User: The target is a DUF4262 domain-containing protein from Actinomycetes, possibly just one domain of it.

Target sequence: MAICFELVVNFGDDAEAAQTAARIDPKPRVLRAGAHRIPLHRPMLAKVGSYIELSILPVAVSWGCGLDGSLPRFELTAAELTELGNQLYELLAQFHGYVAAKVGWDPESLVNPTELRREWSDELNIGSIHGLVLCEELHAELDLSSDYEVFQPGYRWIPYRGEDLTGD

Starting minibinder: MSSREYRKIIRFLRRIILELEESGEDQTEEYFLVIFKIIQLYQEVEAEGGEENEELLEQLEELREEFLEAFEEKERSQ

Predicted structure:
Amino acid sequence: MAICFELVVNFGDDAEAAQTAARIDPKPRVLRAGAHRIPLHRPMLAKVGSYIELSILPVAVSWGCGLDGSLPRFELTAAELTELGNQLYELLAQFHGYVAAKVGWDPESLVNPTELRREWSDELNIGSIHGLVLCEELHAELDLSSDYEVFQPGYRWIPYRGEDLTGD
Amino acid sequence: MSSREYRKIIRFLRRIILELEESGEDQTEEYFLVIFKIIQLYQEVEAEGGEENEELLEQLEELREEFLEAFEEKERSQ
């Protein structure tokens, strides 16, 4: 079951790059989703095993984990959610020095290279993880057979195709 | 519910602590709702049992303490 919709970024051991990315917009950024105007939470930094994780969430889009409408939330269509995702990738393109990143529902395991190799190697090889952004070094190290495209200089991905729009 | 799904919920609840701390508005009702959910999750994980869930129980206890500390800090600043 999906719970958190967010941008998650693995900065490796580069704390300066992570802190720089977290400070890009000191005011809460507001995203568009159809007629909705949805602010982002303040960026959150955490140590995850051997790497630093930056997490950026739209306010009230993630499910409340059984809080059952006790907290306000947006009811978004697939197209509206995709609009948020595209804007989060536009934000990611302003970051530097990260190892891996993904927008989506509960994406945190997908930016962990150990978990990628252990649990997602087939999906990586066939290129079915849309929106997974990898730095060139990690991409080369994973030795992938699919044609990953350039996301930005120094980064490769299979392009994001939105939410609930895959398979057309 | 699987251990992976519980970990996702714990991850989400930790984010809610930071959001509530960032707000300058009175959110006492929201704090109680979240604390109640943490207690509910603890009971669910405990009832399922099993060795793989012991770490989850520790994380939920830690999370409950974090929320209580955040709530006490908010009351002192009011």
């Amino acid at each position: 079951m999906a719970i958190c919709f967010e941008l998650v970024v693995n900065f490796g051991d580069d704390a300066e790059a992570a802190q720089t990315a977290a400070r890009i917009d000191p005011k809460p950024r507001v995203l568009r989703a159809g007629a909705h105007r949805i602010p982002l939470h303040r960026p959150m930094l955490a140590k995850v095993g051997s790497y630093i994780e930056l997490s950026i969430l739209p306010v009230a889009v993630s499910w409340g984990c059984g809080l059952d409408g006790s907290l306000p939330r947006f009811e978004l269509t697939a197209a509206e959610l995709t609009e948020l995702g595209n804007q989060l990738y536009e934000l990611l393109a302003q970051f530097h020095g990260y190892v891996a990143a993904k927008v989506g529902w509960d994406p945190e395991s997908l930016v962990n290279p150990t978990e990628l190799r252990r649990e997602w190697s087939d999906e990586l090889n066939i290129g079915s993880i849309h929106g997974l952004v990898l730095c060139e070094e990690l991409h080369a190290e994973l030795d992938l057979s699919s044609d990953y495209e350039v996301f930005q200089p120094g980064y490769r991905w299979i392009p994001y195709r939105g939410e609930d729009l895959t398979g057309d | 519910m699987s251990s992976r799904e519980y970990r996702k919920i714990i991850r989400f609840l930790r984010r809610i602590i930071l959001e509530l701390e960032e707000s300058g508005e009175d959110q006492t009702e929201e704090y109680f709702l979240v604390i109640f959910k943490i207690i509910q999750l603890y009971q669910e994980v405990e009832a399922e049992g099993g060795e793989e869930n012991e770490e989850l129980l520790e994380q939920l206890e830690e999370l409950r303490e974090e929320f209580l500390e955040a709530f006490e800090e908010k009351e002192r600043s009011q």

How does this design sit?

Advisor: Mostly on its first helix. Binder F12 lies against the target's S62 to C65 loop, R11 forms salt bridges with the target's E6, E53 and E108, and L18 touches the target's M44. The second helix reaches the target's C65, L67 and L71. All structures and binding effects here are predicted from computer models, not measured.

User: With that design as parent, does K8R/R15Q/E22P/L33K push predicted affinity up or down?

Advisor: Neither, it seems, so the parent stays. R8 gains salt bridges to the target's D106 and E108, while Q15 trades arginine's bridge to target E6 for a hydrogen bond to H41. P22 loses the bridge to target R42, and position 33 remains peripheral. Gains and losses may cancel.

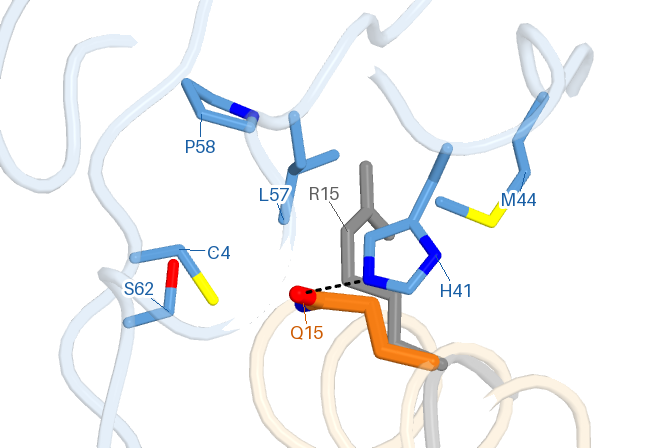
R15Q near the target's H41 and L57, with the old side chain gray, the new one orange and target residues blue. Here and below, any dashes link polar atoms that lie close in one sampled model; the text counts only contacts that most of the models share.

User: Does K8Q alone reduce predicted affinity?

Advisor: No, it leaves it about as is, and the candidate is set aside. Lysine rests against the target's D106, whereas glutamine only grazes that area, suggesting the positive charge contributes little.

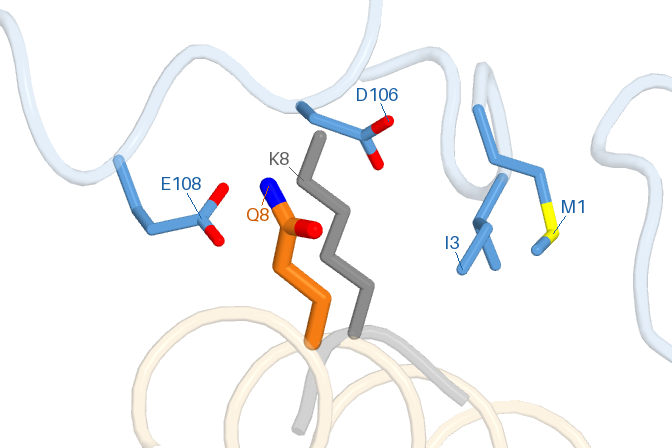
K8Q beside the target's D106 and E108.

User: Would E5D/R11E/L18I/L33I be expected to bind less well than the parent?

Advisor: Yes, less well, with no reliable placement on the target. R11E is the natural suspect, since it puts a negative charge where arginine paired with the target's glutamates, but the changes aren't separated.

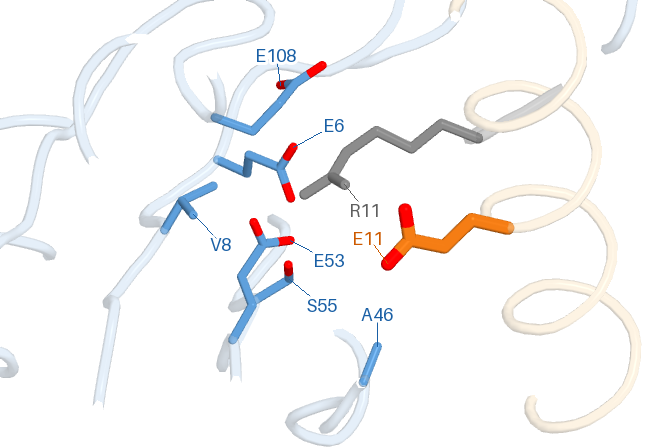
R11E with the target's E6, E53 and E108.

User: Is predicted binding better after L18E, or not?

Advisor: Better, yes, and this becomes the parent. Leucine touched the target's M44. Glutamate instead hydrogen-bonds to H41 and the R42 backbone and forms a salt bridge with R42, so it probably suits this basic target loop better.

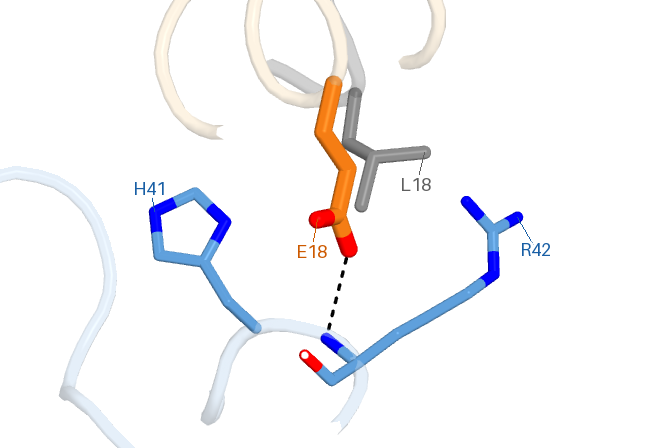
L18E beside the target's H41 and R42.

User: Is E19L a neutral change in the models?

Advisor: No, it's detrimental. In the parent, this first-helix glutamate hydrogen-bonds to the target's H41 and A60 backbone and pairs with R73. Leucine can do none of that and only brushes H41 and V59.

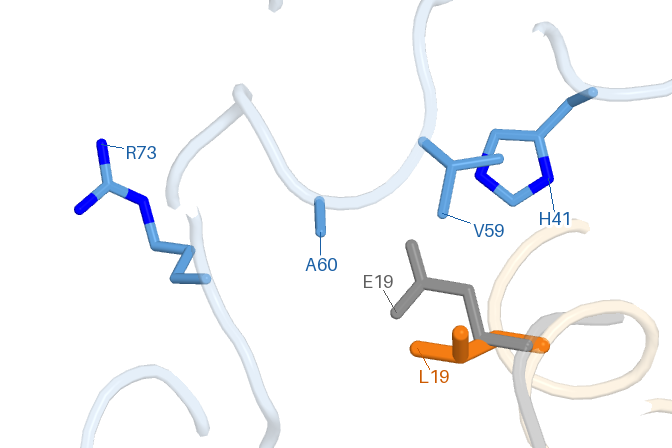
E19L among the target's H41, V59, A60 and R73.

User: Which way does I16F move predicted affinity?

Advisor: Sharply down. Isoleucine sits against the target's L71, and with phenylalanine no dependable pose emerges. The ring may be too bulky there.

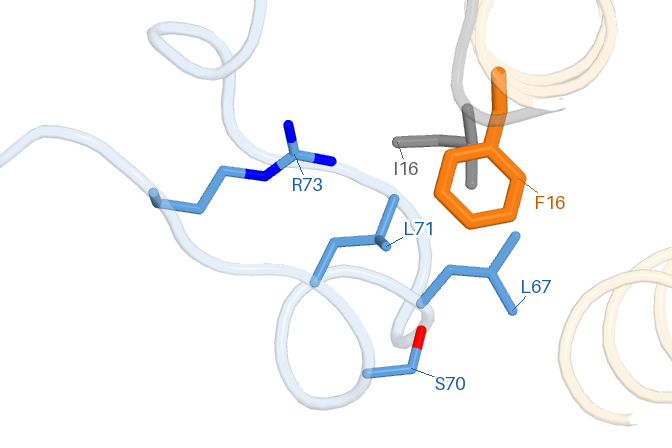
I16F near the target's L67 and L71.

User: Does F12T reduce computed affinity?

Advisor: Yes, greatly, and the binder's placement becomes uncertain. Phenylalanine fits against the target's A2, C4 and S62 to C65 loop. Small, polar threonine presumably cannot fill that space.

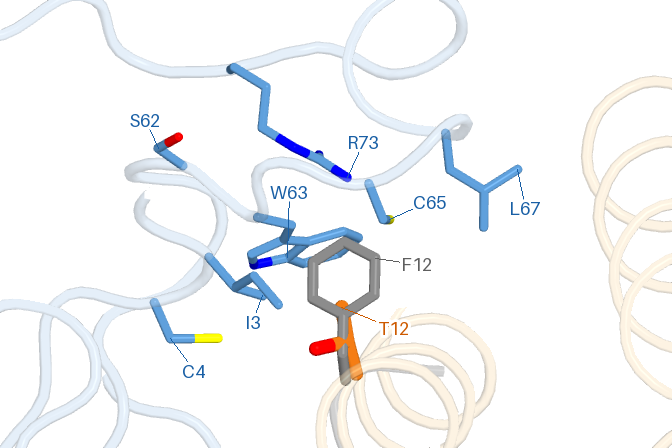
F12T by the target's C4, S62, W63 and C65.

User: Would K8Q/R15Q/Q27K/E58A be predicted to bind less well than the parent?

Advisor: No, far better, and it is the new parent. Q8 gives up salt bridges to the target's D106 and E108, while binder R11 regains its own to E108. Q15 swaps arginine's hydrogen bonds to target R42 and S55 for ones to H41 and S62. K27, in a binder loop, newly reaches target L71, and position 58 stays out of contact. K8Q alone was neutral on the earlier parent, and no single change can be credited.

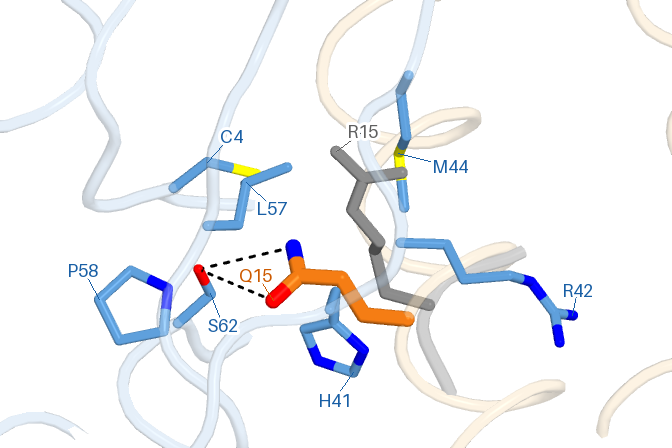
R15Q with the target's H41, L57 and S62.

User: Is modelled binding better after E19Y?

Advisor: No, it's much worse, with no trustworthy pose. Tyrosine cannot keep glutamate's salt bridge to the target's R73. Together with the leucine result, that suggests this position needs its negative charge.

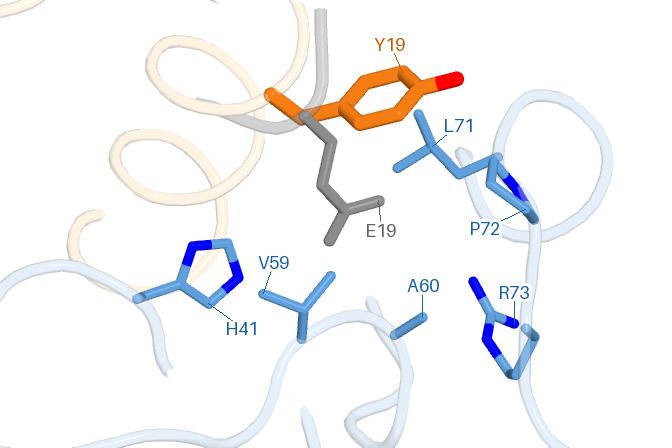
E19Y near the target's H41 and R73.

User: On this parent, is I16F predicted to be neutral?

Advisor: No, it's strongly detrimental again. This time there is a pose, with the ring touching the target's L67 as well as the L71 that isoleucine met. The contacts don't explain the drop, though poor fit remains plausible.

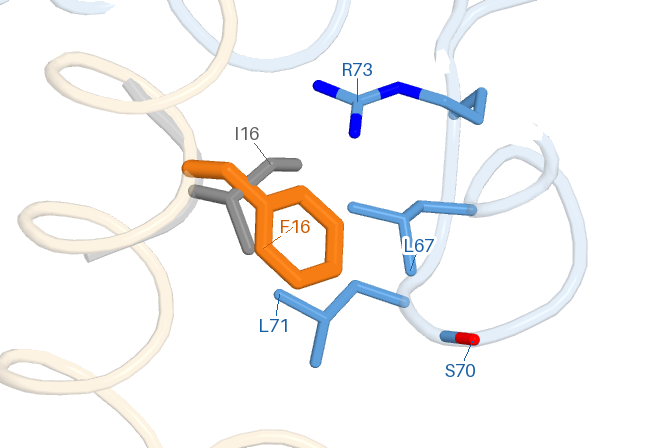
I16F with the target's L67, S70 and L71.

User: Does R4H/L13V/E30G/K37M send predicted affinity up or down?

Advisor: Down. H4 replaces arginine's salt bridge to the target's E115 with hydrogen bonds, and V13 loses a faint touch on target L67. On the second helix, G30 loses target S70 and M37 shifts from C65 to L67. Glycine may also loosen that helix, but the blame can't be assigned.

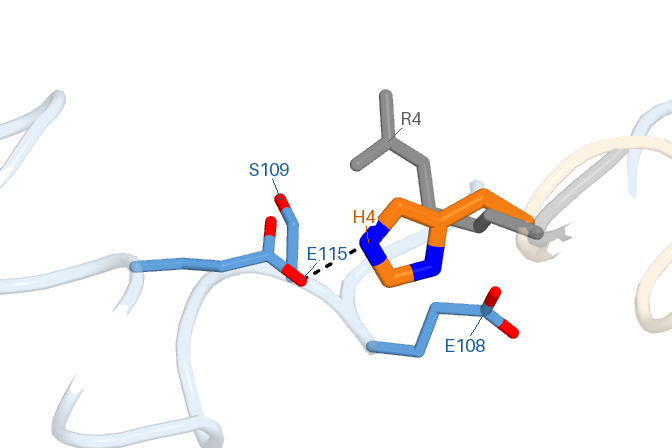
R4H beside the target's E108, S109 and E115.

User: Does Q8M reduce expected affinity?

Advisor: Yes, it does. Methionine meets the target's D106 just as glutamine did, while a hydrogen bond to target H41 passes from binder Q15 to E19. A nonpolar side chain may be a poor neighbor for that aspartate.

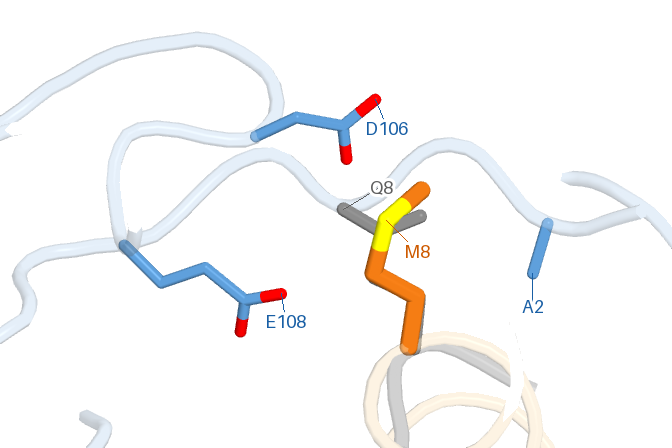
Q8M by the target's A2, D106 and E108.

User: Would Q8N/I16D/L20W/E55K bind less well in the models?

Advisor: Yes, far less well, and no convincing pose is found. In the parent, Q8 touches the target's D106, I16 and L20 both lean on L71, and E55 skims K47 and G49. Putting a charge and a large ring beside L71 could be the trouble, though neither is isolated.

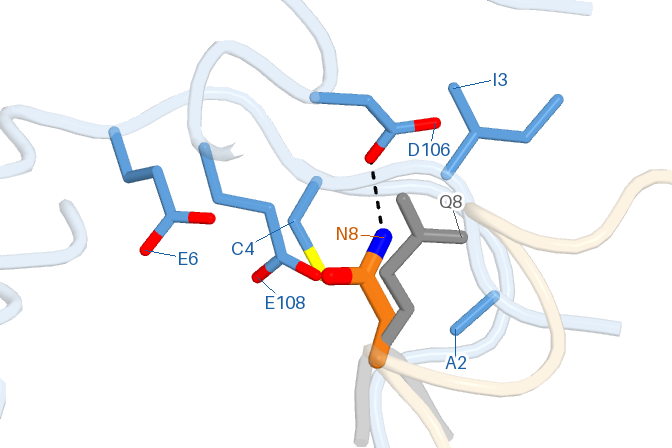
Q8N near the target's D106 and E108.

User: Is predicted binding better after E55T?

Advisor: Not better; about unchanged, so the parent stays. This third-helix glutamate scarcely reaches the target's K47 and G49, and threonine makes no lasting contact, so there seems little to lose.

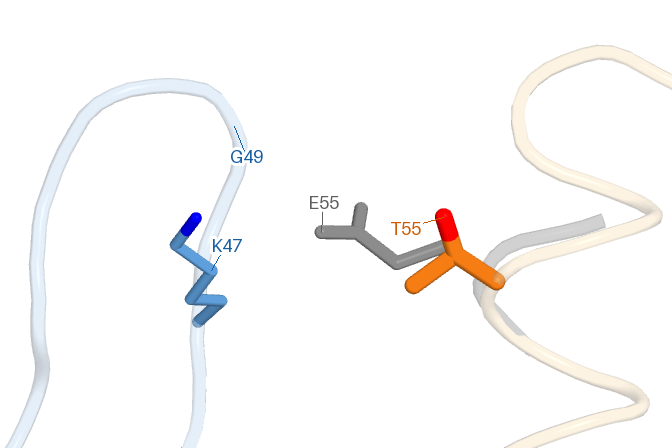
E55T near the target's K47 and G49.

User: Is L13M neutral for predicted binding?

Advisor: No, it's detrimental. Methionine lies against the target's L67, which leucine only grazed, so the contacts don't account for the loss.

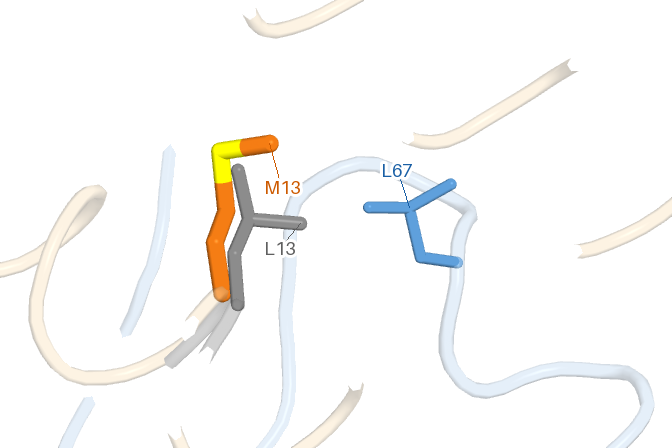
L13M beside the target's L67.

User: Does I9D push predicted affinity up or down?

Advisor: Up, and the change is kept. Aspartate retains isoleucine's contacts with the target's M1 and C65 and adds a hydrogen bond to the A2 backbone. Binder Q8 now bonds to that backbone too, and E5 meets M1. These polar links probably help hold the start of the target chain.

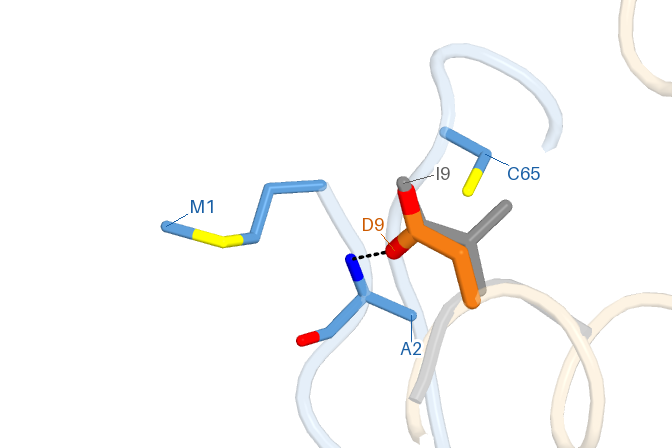
I9D with the target's M1, A2 and C65.

User: Which design is best overall?

Advisor: The one carrying K8Q/I9D/R15Q/L18E/Q27K/E58A. It is predicted to bind far better than the start, with a confidently modelled interface.

Final sequence: MSSREYRQDIRFLRQIIEELEESGEDKTEEYFLVIFKIIQLYQEVEAEGGEENEELLAQLEELREEFLEAFEEKERSQ

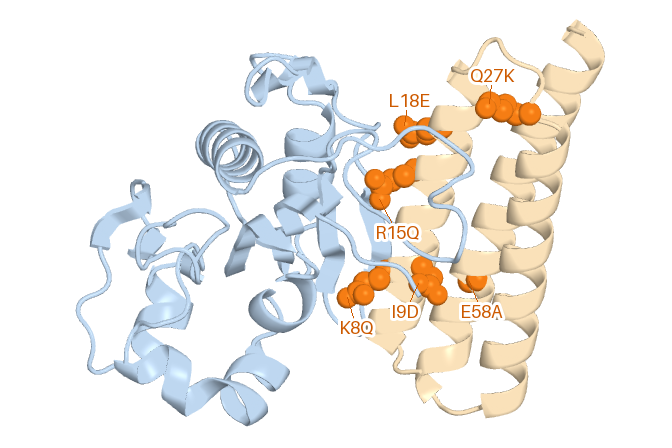
The final complex, with the target pale blue, the binder pale orange and side chains that differ from the start as orange spheres.

User: What does this target want from a binder?

Advisor: The predictions favor a first helix with phenylalanine at 12 against the target's S62 to C65 loop and isoleucine at 16 against L71. They favor glutamates at 18 and 19 for the target's H41, R42 and R73, and aspartate at 9 for its A2 backbone. Arginines at 4 and 11 facing the target's acidic residues, and glutamine at 15, belong to the best design, though their individual worth is untested. Position 8 accepts lysine or glutamine, and 55 seems tolerant.

The predictions argue against a small polar residue at 12, an aromatic ring at 16, losing the charge at 19, and methionine at 8 or 13.